Q: The target is Cytochrome B: MIKKTLSTLCLSAIITLSSGVVGAADLEQNMKTLGKNYKAFNQANTQQEALTALNNMQVAAVDAKTATPHSLHGLAKTDAKVQGYQAELDKLIAGIQESKTLVQDNKLAEAKVAGKKLAEIKDEGHQLYK

The starting antibody Fv is: VH: EVQLVQSGAEVKKPGASVKVSCKASGYTFNFSVTYWVRQAPGQGLEWIGEIIKVVDKTNFNEKFKSRATLTVDTSTSTAYLELSSLRSEDTAVYYCARGFLYEYWGQGTLVTVSS VL: DIQMTQSPSSLSASVGDRVTITCKASQNIGNRLAWFQQKPGKAPKGLIRSGSTLSSGVPSRFSGSGSGTDFTLTISSLQPEDFATYYCQQSYSYPTTFGQGTKVEIK

Here is the predicted structure of the unmutated complex.
């Protein structure tokens, strides 16, 4: 069904019909997925729980790059506001990868400290581009 | 703790190039933003650009885009700014900073451009 | 480009004074404003983020307020270590831009 970001989404996998996605994913749903999994990450007690939450966050952030916030609808891809939205998501993805590396290095507590910045980046982006 | 150590001061003639290094320690380098900011003597701060290595994205102040190159060597945890076609107006202290919130700063590198 | 205009350009104050510095953006930047402190010969240091959020380790005498186009940095009781130059920065759109700076000097 959908290819993209991880290169696609929709459907679980798939894709036909459904996952709405070539293209843009539903930004509101991606933000809910980010928030839910950020909470799960903070509550994780094992490496596997933390990595699962961070992976789900990464998928949602990458999918959000294919979406257009209502406030930016109709703007060209070269518009400075559209580029700012993309840059916020790039920084969020980089922060998620940073936390994943710390978890993989068996540094869960340090990963959670680094992860506080993820919530700040997500909340700032949501307020600016909702 | 993360430390950023920059290369030493440089004196250049107009038309030359300079390459400033910024070596990080104590943290995972590939997953954060590296910013470059300069400050001419007695002046304010000017953003040059940024590189986000994990997504292979570079963003430039248009003023520098044709002359600046930002790179990262992950094996040495070192970021580089190369600025070509130097002019006297490029005389400044060049800073690297890291972290999405500019949490860590290098000590600065004075680049002097004079004939 | 978004211009950031600080006021005043400089001020003299005594230890214990309340100091207020303003920053005006040439267009609405939401809350995408940071404040930095720079002492002579040193790199800048982050103080305030997102208009009002204190950075880690920054004393509570520093506070930020405002949104949209008008922002304020306040030092409630100036200390000897606060004599420095202060810069605002917008991160709403590229290129990221700084104000011209406000130098706070001892009276």
């Amino acid at each position: 069904m959908i290819k993209k970001t991880l290169s696609t989404l929709c459907l679980s996998a798939i894709i036909t019909l459904s996952s709405g996605v070539v293209g843009a994913a539903d930004l509101e749903q991606n933000m809910k997925t980010l928030g839910k999994n950020y909470k799960a990450f903070n509550q994780a007690n094992t490496q596997q729980e933390a990595l699962t939450a961070l992976n789900n966050m990464q998928v949602a952030a990458v999918d959000a790059k294919t979406a257009t916030p209502h406030s930016l609808h109709g703007l060209a891809k070269t518009d400075a506001k559209v580029q700012g939205y993309q840059a916020e998501l790039d920084k969020l993805i980089a922060g998620i990868q940073e936390s994943k590396t710390l978890v993989q290095d068996n540094k869960l507590a340090e990963a959670k400290v680094a992860g506080k910045k993820l919530a700040e980046i997500k909340d700032e982006g949501h307020q600016l581009y909702k | 703790e993360v430390q950023l150590v920059q290369s030493g001061a440089e004196v250049k003639k107009p038309g030359a190039s300079v390459k400033v290094s910024c070596k990080a320690s104590g943290y995972t380098f590939n997953f954060s933003v590296t910013y470059w900011v300069r400050q001419a003597p007695g002046q304010g701060l000017e953003w040059i650009g940024e590189i986000i290595k994990v997504v292979d994205k570079t963003n430039f102040n248009e003023k520098f885009k044709s002359r600046a190159t930002l790179t990262v060597d992950t094996s040495t945890s070192t970021a580089y700014l190369e600025l070509s076609s130097l002019r006297s107006e490029d005389t400044a202290v060049y800073y690297c900073a890291r972290g999405f919130l500019y949490e860590y700063w290098g000590q600065g590198t004075l680049v002097t451009v004079s004939s | 480009d978004i211009q950031m205009t600080q006021s005043p350009s400089s001020l003299s104050a005594s230890v214990g004074d309340r100091v207020t510095i303003t920053c005006k953006a040439s267009q609405n930047i939401g809350n995408r404003l940071a404040w930095f402190q720079q002492k002579p010969g040193k790199a800048p240091k982050g103080l305030i983020r997102s208009g009002s959020t204190l950075s880690s380790g920054v004393p509570s005498r520093f506070s930020g307020s405002g949104s949209g186009t008008d922002f304020t940095l306040t030092i409630s009781s100036l200390q000897p270590e606060d004599f420095a130059t202060y810069y605002c920065q917008q991160s709403y759109s590229y290129p990221t831009t700084f104000g011209q700076g406000t130098k706070v000097e001892i009276k």

A: All structures and binding effects discussed here are computed predictions, not experimental measurements.

Q: Numbering each chain sequentially, heavy-chain Leu101 only grazes target Lys117 and Glu120. What does Leu101→Tyr do?

A: The modelled interaction gets much stronger, and this mutant becomes the working design. Tyrosine rests against target Glu120 and Ile121 and hydrogen-bonds to Glu124, so its ring and hydroxyl probably suit this partly acidic patch. Elsewhere, heavy-chain Tyr27, Arg98 and Phe100 gain contacts with target Leu102, Glu98 and Glu88, respectively.

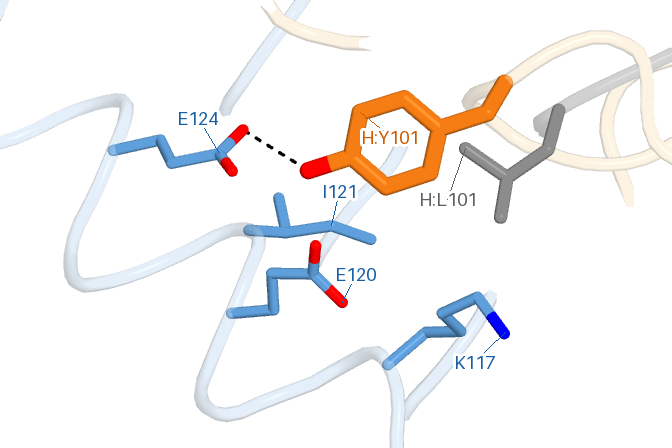
Heavy-chain Leu101→Tyr, old side chain gray and new orange, with target Lys117, Glu120, Ile121 and Glu124 in blue. Each close-up shows one of several predicted models, with close polar atoms joined by dashes; the text goes by what most predictions agree on, which may be fewer bonds.

Q: What about light-chain Ser50→Asn/Tyr92→Leu/Tyr94→Lys? The serine hydrogen-bonds to target Glu124, Tyr92 meets target Lys81 and Leu128, and Tyr94 covers target Gln83 and Ala87.

A: The modelled interaction weakens. Asparagine keeps the hydrogen bond, but leucine and lysine only skim the surface, and heavy-chain Glu50 loses its salt bridge to target Lys91. Lost aromatic packing may contribute, though no change is isolated.

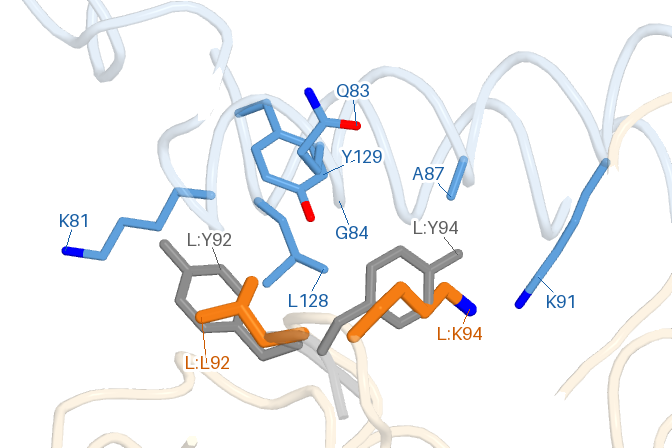
Light-chain Tyr92→Leu/Tyr94→Lys, with target Lys81, Gln83, Ala87 and Leu128.

Q: Heavy-chain Tyr27 lies against target Leu102. How does Tyr27→Arg fare?

A: Predicted strength stays about level. The arginine pairs with target Glu98 while heavy-chain Arg98 loses that salt bridge, which suggests a simple exchange of partners. The change is not kept.

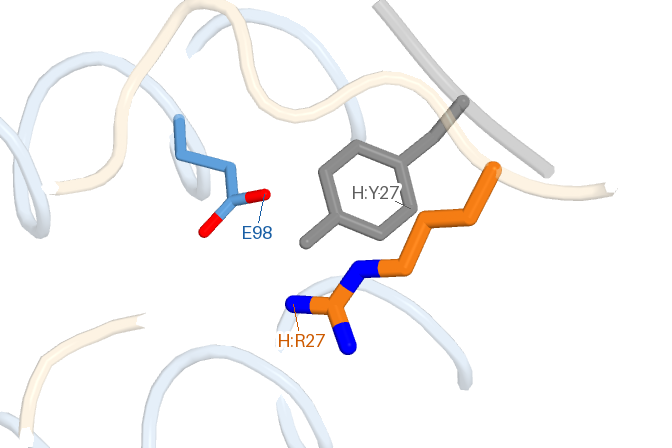
Heavy-chain Tyr27→Arg, superimposed beside target Glu98.

Q: And heavy-chain Tyr27→Asn/Ile52→Gln/Tyr101→Phe? Tyr27 touches target Leu102, Ile52 target Asp90 and Lys91, and Tyr101 target Glu120, Ile121 and Glu124.

A: This gives a much weaker modelled interaction. The antibody cannot be placed reliably, so there are no contacts to show which change is responsible.

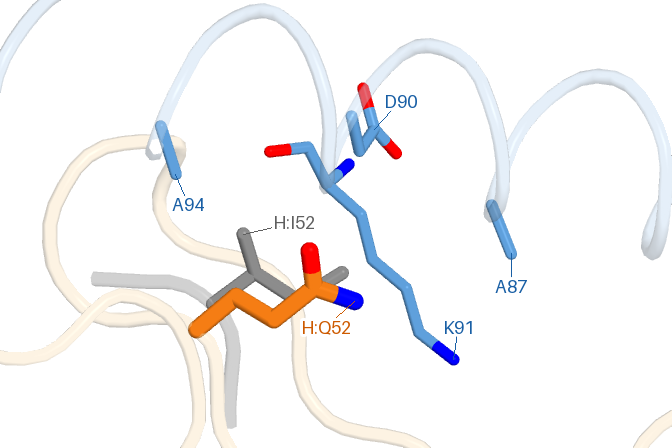
Heavy-chain Ile52→Gln, with target Ala87, Asp90, Lys91 and Ala94.

Q: Light-chain Arg32 forms salt bridges with target Glu88 and Glu124 and leans on Leu128. What happens with Arg32→Thr?

A: The modelled interaction weakens sharply. The antibody sits differently, with threonine just brushing target Asn55. A short, neutral side chain presumably cannot hold the two glutamates.

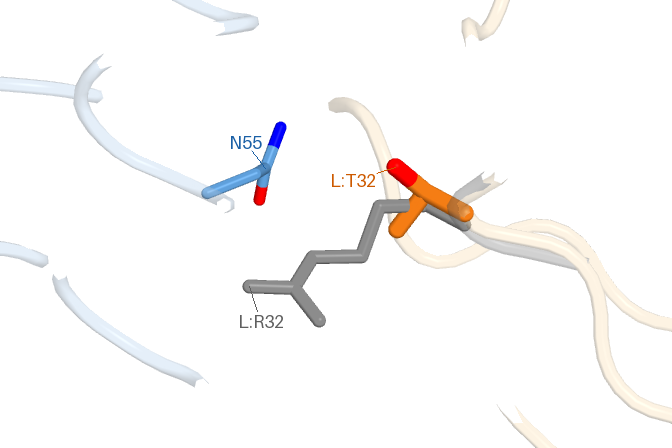
Light-chain Arg32→Thr, superimposed near target Asn55.

Q: What of heavy-chain Phe100→Tyr with light-chain Tyr94→Phe? Phe100 contacts target Glu88, Lys91 and Ile121, and Tyr94 target Gln83 and Ala87.

A: Together they strengthen the modelled interaction, and both enter the working design. Heavy-chain Tyr100 keeps the packing and adds a hydrogen bond to target Glu88, while light-chain Phe94 also covers target Gly84. Either could help. Heavy-chain Tyr101 gains a hydrogen bond to target Glu120 but leaves Ile121, and the contacts of heavy-chain Tyr27 and Arg98 lapse.

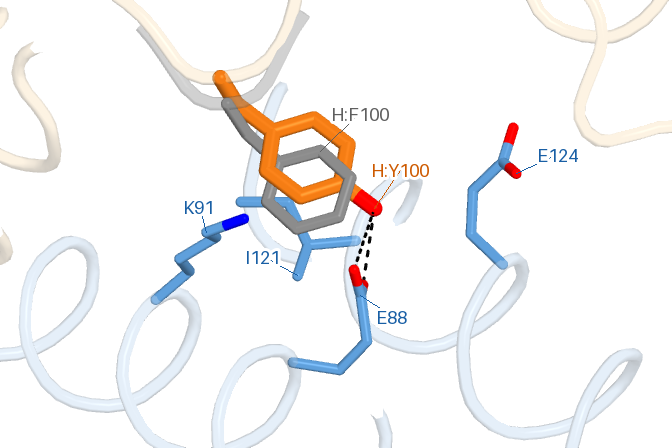
Heavy-chain Phe100→Tyr, with target Glu88, Lys91, Ile121 and Glu124.

Q: Suppose heavy-chain Tyr35→His/Tyr100→Phe joins light-chain Gln27→Arg? Tyr100 bonds to target Glu88, while Tyr35 and Gln27 graze target Lys91 and Lys81, respectively.

A: The modelled interaction gets weaker. Phenylalanine still packs but lacks the hydrogen bond, histidine makes no lasting contact, and arginine brings positive charge near target Lys81. The missing bond and the repulsion are both plausible costs.

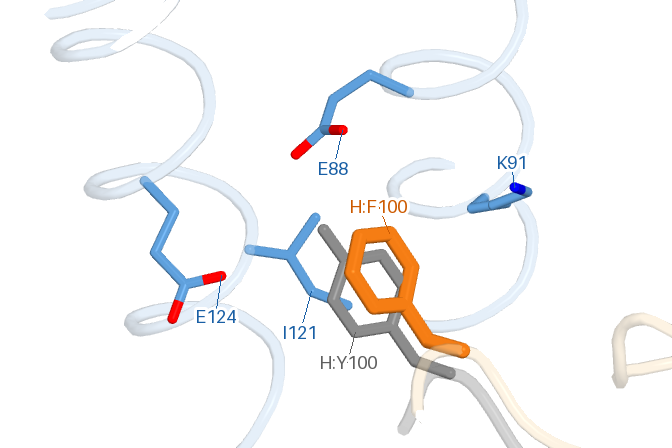
Heavy-chain Tyr100→Phe, with target Glu88, Lys91, Ile121 and Glu124.

Q: How about heavy-chain Phe29→Arg/Lys57→Ile with light-chain Phe94→Tyr? Phe29 rests on target Ala114, Lys57 brushes target Asp90, and Phe94 covers target Gln83, Gly84 and Ala87.

A: The predicted interaction is far weaker, with no dependable pose to explain why. Light-chain Tyr94 is tolerated in earlier designs, so suspicion falls more on the heavy-chain changes.

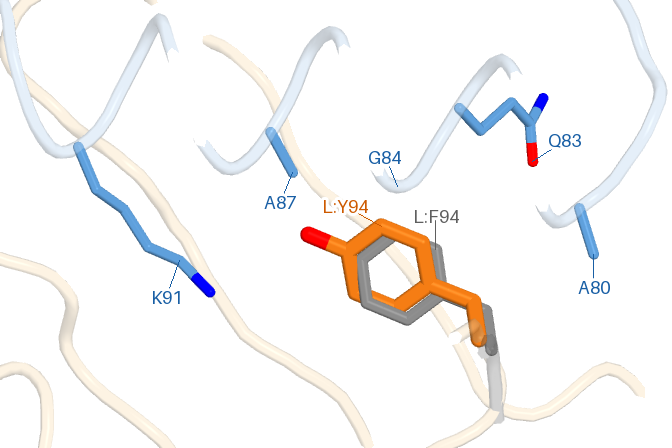
Light-chain Phe94→Tyr, overlaid on the earlier pose with target Gln83, Gly84 and Ala87.

Q: Heavy-chain Tyr100 bonds to target Glu88, and light-chain framework Arg49 forms a salt bridge with target Glu120. What follows from Tyr100→Lys/Arg49→Tyr?

A: A large weakening of the modelled interaction. Yet lysine pairs with target Glu88 and Glu124, and the new tyrosine hydrogen-bonds to target Glu120. These gains may not repay the loss of the ring at heavy-chain 100, the arginine's salt bridge and heavy-chain Tyr101's bond to target Glu120.

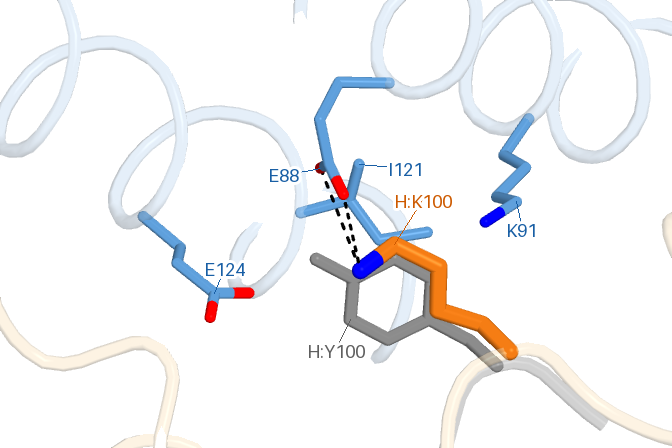
Heavy-chain Tyr100→Lys, with target Glu88, Lys91, Ile121 and Glu124.

Q: And heavy-chain Tyr100→Phe with light-chain Gln27→Arg/Arg49→Leu? The old residues respectively bond to target Glu88, graze Lys81 and pair with Glu120.

A: The modelled interaction becomes much weaker. The bonds from those positions to target Glu88 and Glu120 disappear, the new arginine approaches target Lys81, and heavy-chain Glu50 loses its salt bridge. The drop exceeds that of the earlier mutant sharing the first two changes, suggesting that light-chain Arg49 matters.

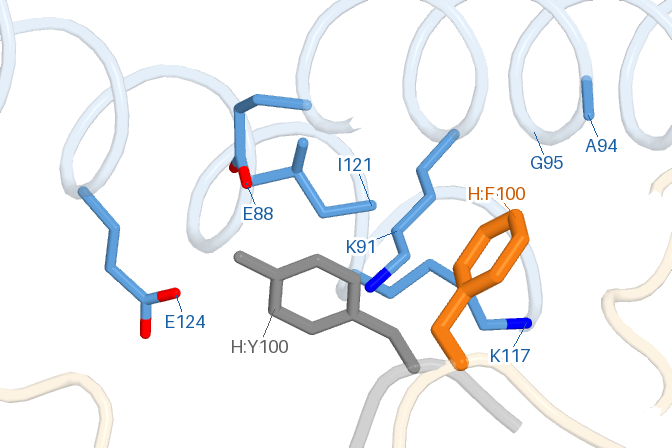
Heavy-chain Tyr100→Phe, with target Glu88, Lys91, Ala94, Gly95, Lys117 and Ile121.

Q: What does heavy-chain Glu50→Lys do with light-chain Arg32→Tyr/Phe94→Val? Glu50 pairs with target Lys91, Arg32 with target Glu88 and Glu124, and Phe94 lies over target Gly84 and its neighbours.

A: Predicted strength falls steeply, and no trustworthy pose emerges. Removing charge partners on both chains is a likely cause, although the smaller valine could contribute.

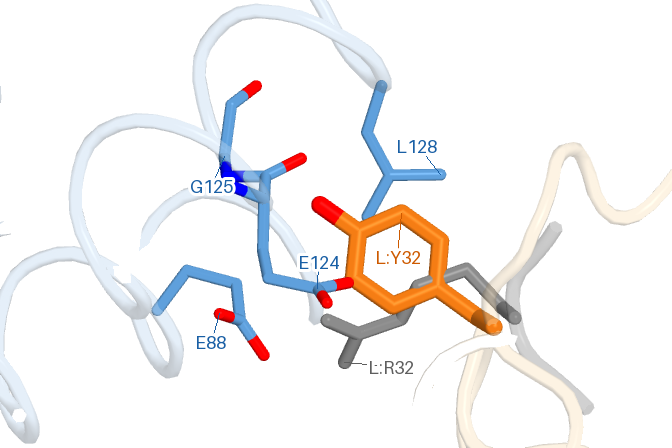
Light-chain Arg32→Tyr, overlaid on the earlier pose with target Glu88, Glu124 and Leu128.

Q: Light-chain Gly30 has no stable contact, and Ser93 skims target Ala80 and Lys81. What about Gly30→Tyr/Ser93→Ala?

A: The modelled interaction is essentially unchanged, so neither is kept. Tyrosine reaches target Leu128 and alanine sits on target Ala80, but this packing apparently adds little.

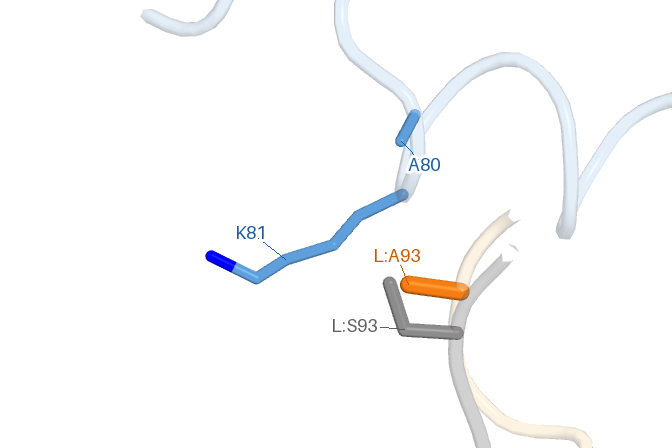
Light-chain Ser93→Ala, with target Ala80 and Lys81.

Q: How does heavy-chain Ile52→Arg/Lys57→Tyr turn out? Ile52 lies against target Asp90 and Lys91, and Lys57 hardly reaches target Asp90.

A: It greatly weakens the modelled interaction and leaves the placement uncertain. Arginine might crowd or repel target Lys91, but no contacts confirm that.

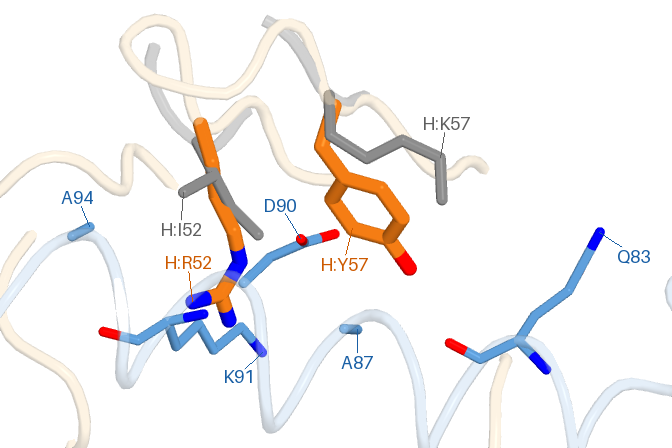
Heavy-chain Ile52→Arg/Lys57→Tyr, overlaid on the earlier pose with target Asp90 and Lys91.

Q: Light-chain Ile29→Val/Asn31→Thr/Thr96→Tyr replaces residues without consistent target contacts. What is the result?

A: The modelled interaction gets stronger, and the working design takes all three. Threonine hydrogen-bonds to target Glu124, which light-chain Arg32 now also presses against. Valine brushes target Leu128, and tyrosine target Glu88 and Lys91. A closer fit around the glutamates may explain the joint gain.

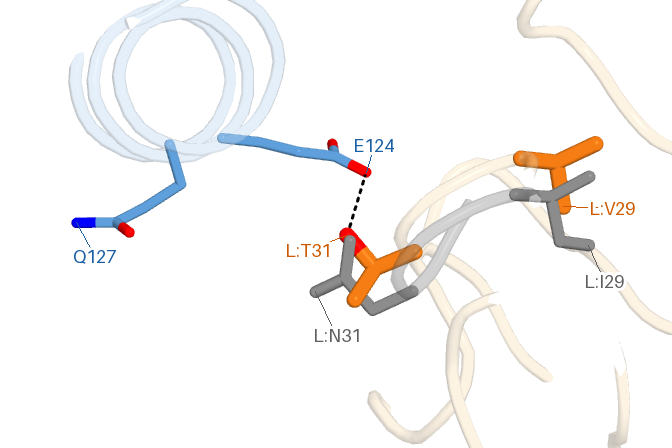
Light-chain Ile29→Val/Asn31→Thr, with target Glu124 and Gln127.

Q: What does light-chain Gly30→Tyr/Ser93→Ala do in this setting? Glycine now grazes target Leu128, and serine still skims target Ala80 and Lys81.

A: Again the modelled interaction hardly shifts, and the working design stands. Tyrosine rests on target Leu128 and alanine only brushes Ala80, seemingly with little benefit.

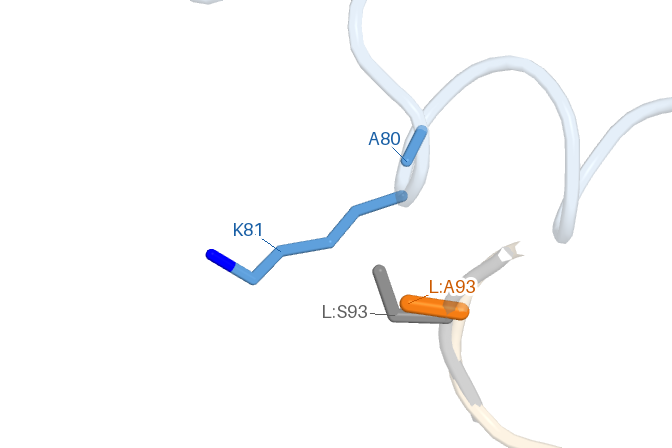
Light-chain Ser93→Ala beside target Ala80 and Lys81.

Q: Heavy-chain Lys57 lightly touches target Asp90, and light-chain Thr31 bonds to target Glu124. What about Lys57→Asn/Thr31→Asn?

A: Predicted strength holds about steady, and the mutant is set aside. A hydrogen bond to target Asp90 appears, while the threonine's bond and light-chain Arg32's packing on target Glu124 vanish. The effects may cancel, or each may be small.

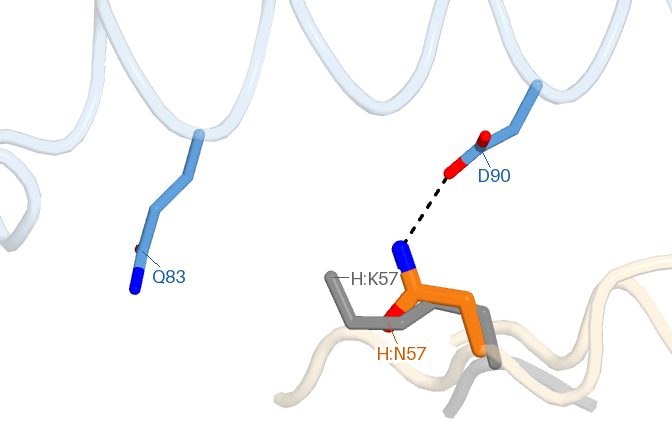
Heavy-chain Lys57→Asn, with target Gln83 and Asp90.

Q: And heavy-chain Tyr35→His with light-chain Arg32→Lys? Tyr35 grazes target Lys91, while Arg32 engages target Glu88, Glu124 and Leu128.

A: The modelled interaction is about as strong as before, and neither change is adopted. Histidine loses touch with the target, but lysine preserves the salt bridges and packing. Given the threonine result, a long, positive side chain seems to be what counts.

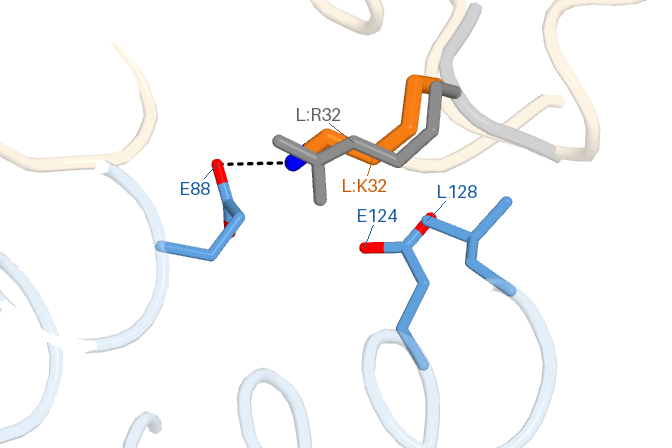
Light-chain Arg32→Lys, with target Glu88, Glu124 and Leu128.

Q: Which design comes out best overall?

A: The one carrying heavy-chain Phe100→Tyr/Leu101→Tyr and light-chain Ile29→Val/Asn31→Thr/Tyr94→Phe/Thr96→Tyr. Its interface is confidently predicted, and its modelled interaction is much stronger than at the start.

Its sequence is: VH: EVQLVQSGAEVKKPGASVKVSCKASGYTFNFSVTYWVRQAPGQGLEWIGEIIKVVDKTNFNEKFKSRATLTVDTSTSTAYLELSSLRSEDTAVYYCARGYYYEYWGQGTLVTVSS VL: DIQMTQSPSSLSASVGDRVTITCKASQNVGTRLAWFQQKPGKAPKGLIRSGSTLSSGVPSRFSGSGSGTDFTLTISSLQPEDFATYYCQQSYSFPYTFGQGTKVEIK

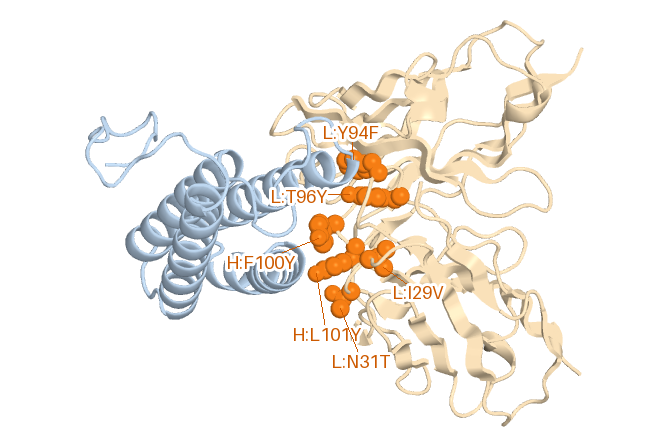
The whole final complex, target pale blue and binder pale orange, with changed side chains as orange spheres.

Q: What does this target want from a binder?

A: The predictions favor aromatic packing and matched charges along its helices. Tyrosines at heavy-chain 100 and 101 pack while hydrogen-bonding to target Glu88 and Glu120, with the clearest evidence at 101. Light-chain 32 suits arginine or lysine between target Glu88 and Glu124. Light-chain Arg49 pairs with target Glu120, and heavy-chain Glu50 and Glu103 with target Lys91 and Lys117.

Around these, heavy-chain Phe31 and Ile52 and light-chain Tyr92 and Phe94 supply packing, and small polar residues at light-chain 31 and 50 bond to target Glu124.

The predictions argue against a short, neutral residue at light-chain 32. Less certainly, since those changes come in groups, they disfavor removing the other salt bridges, replacing the central aromatic rings, or putting positive charge beside target Lys81 or Lys91.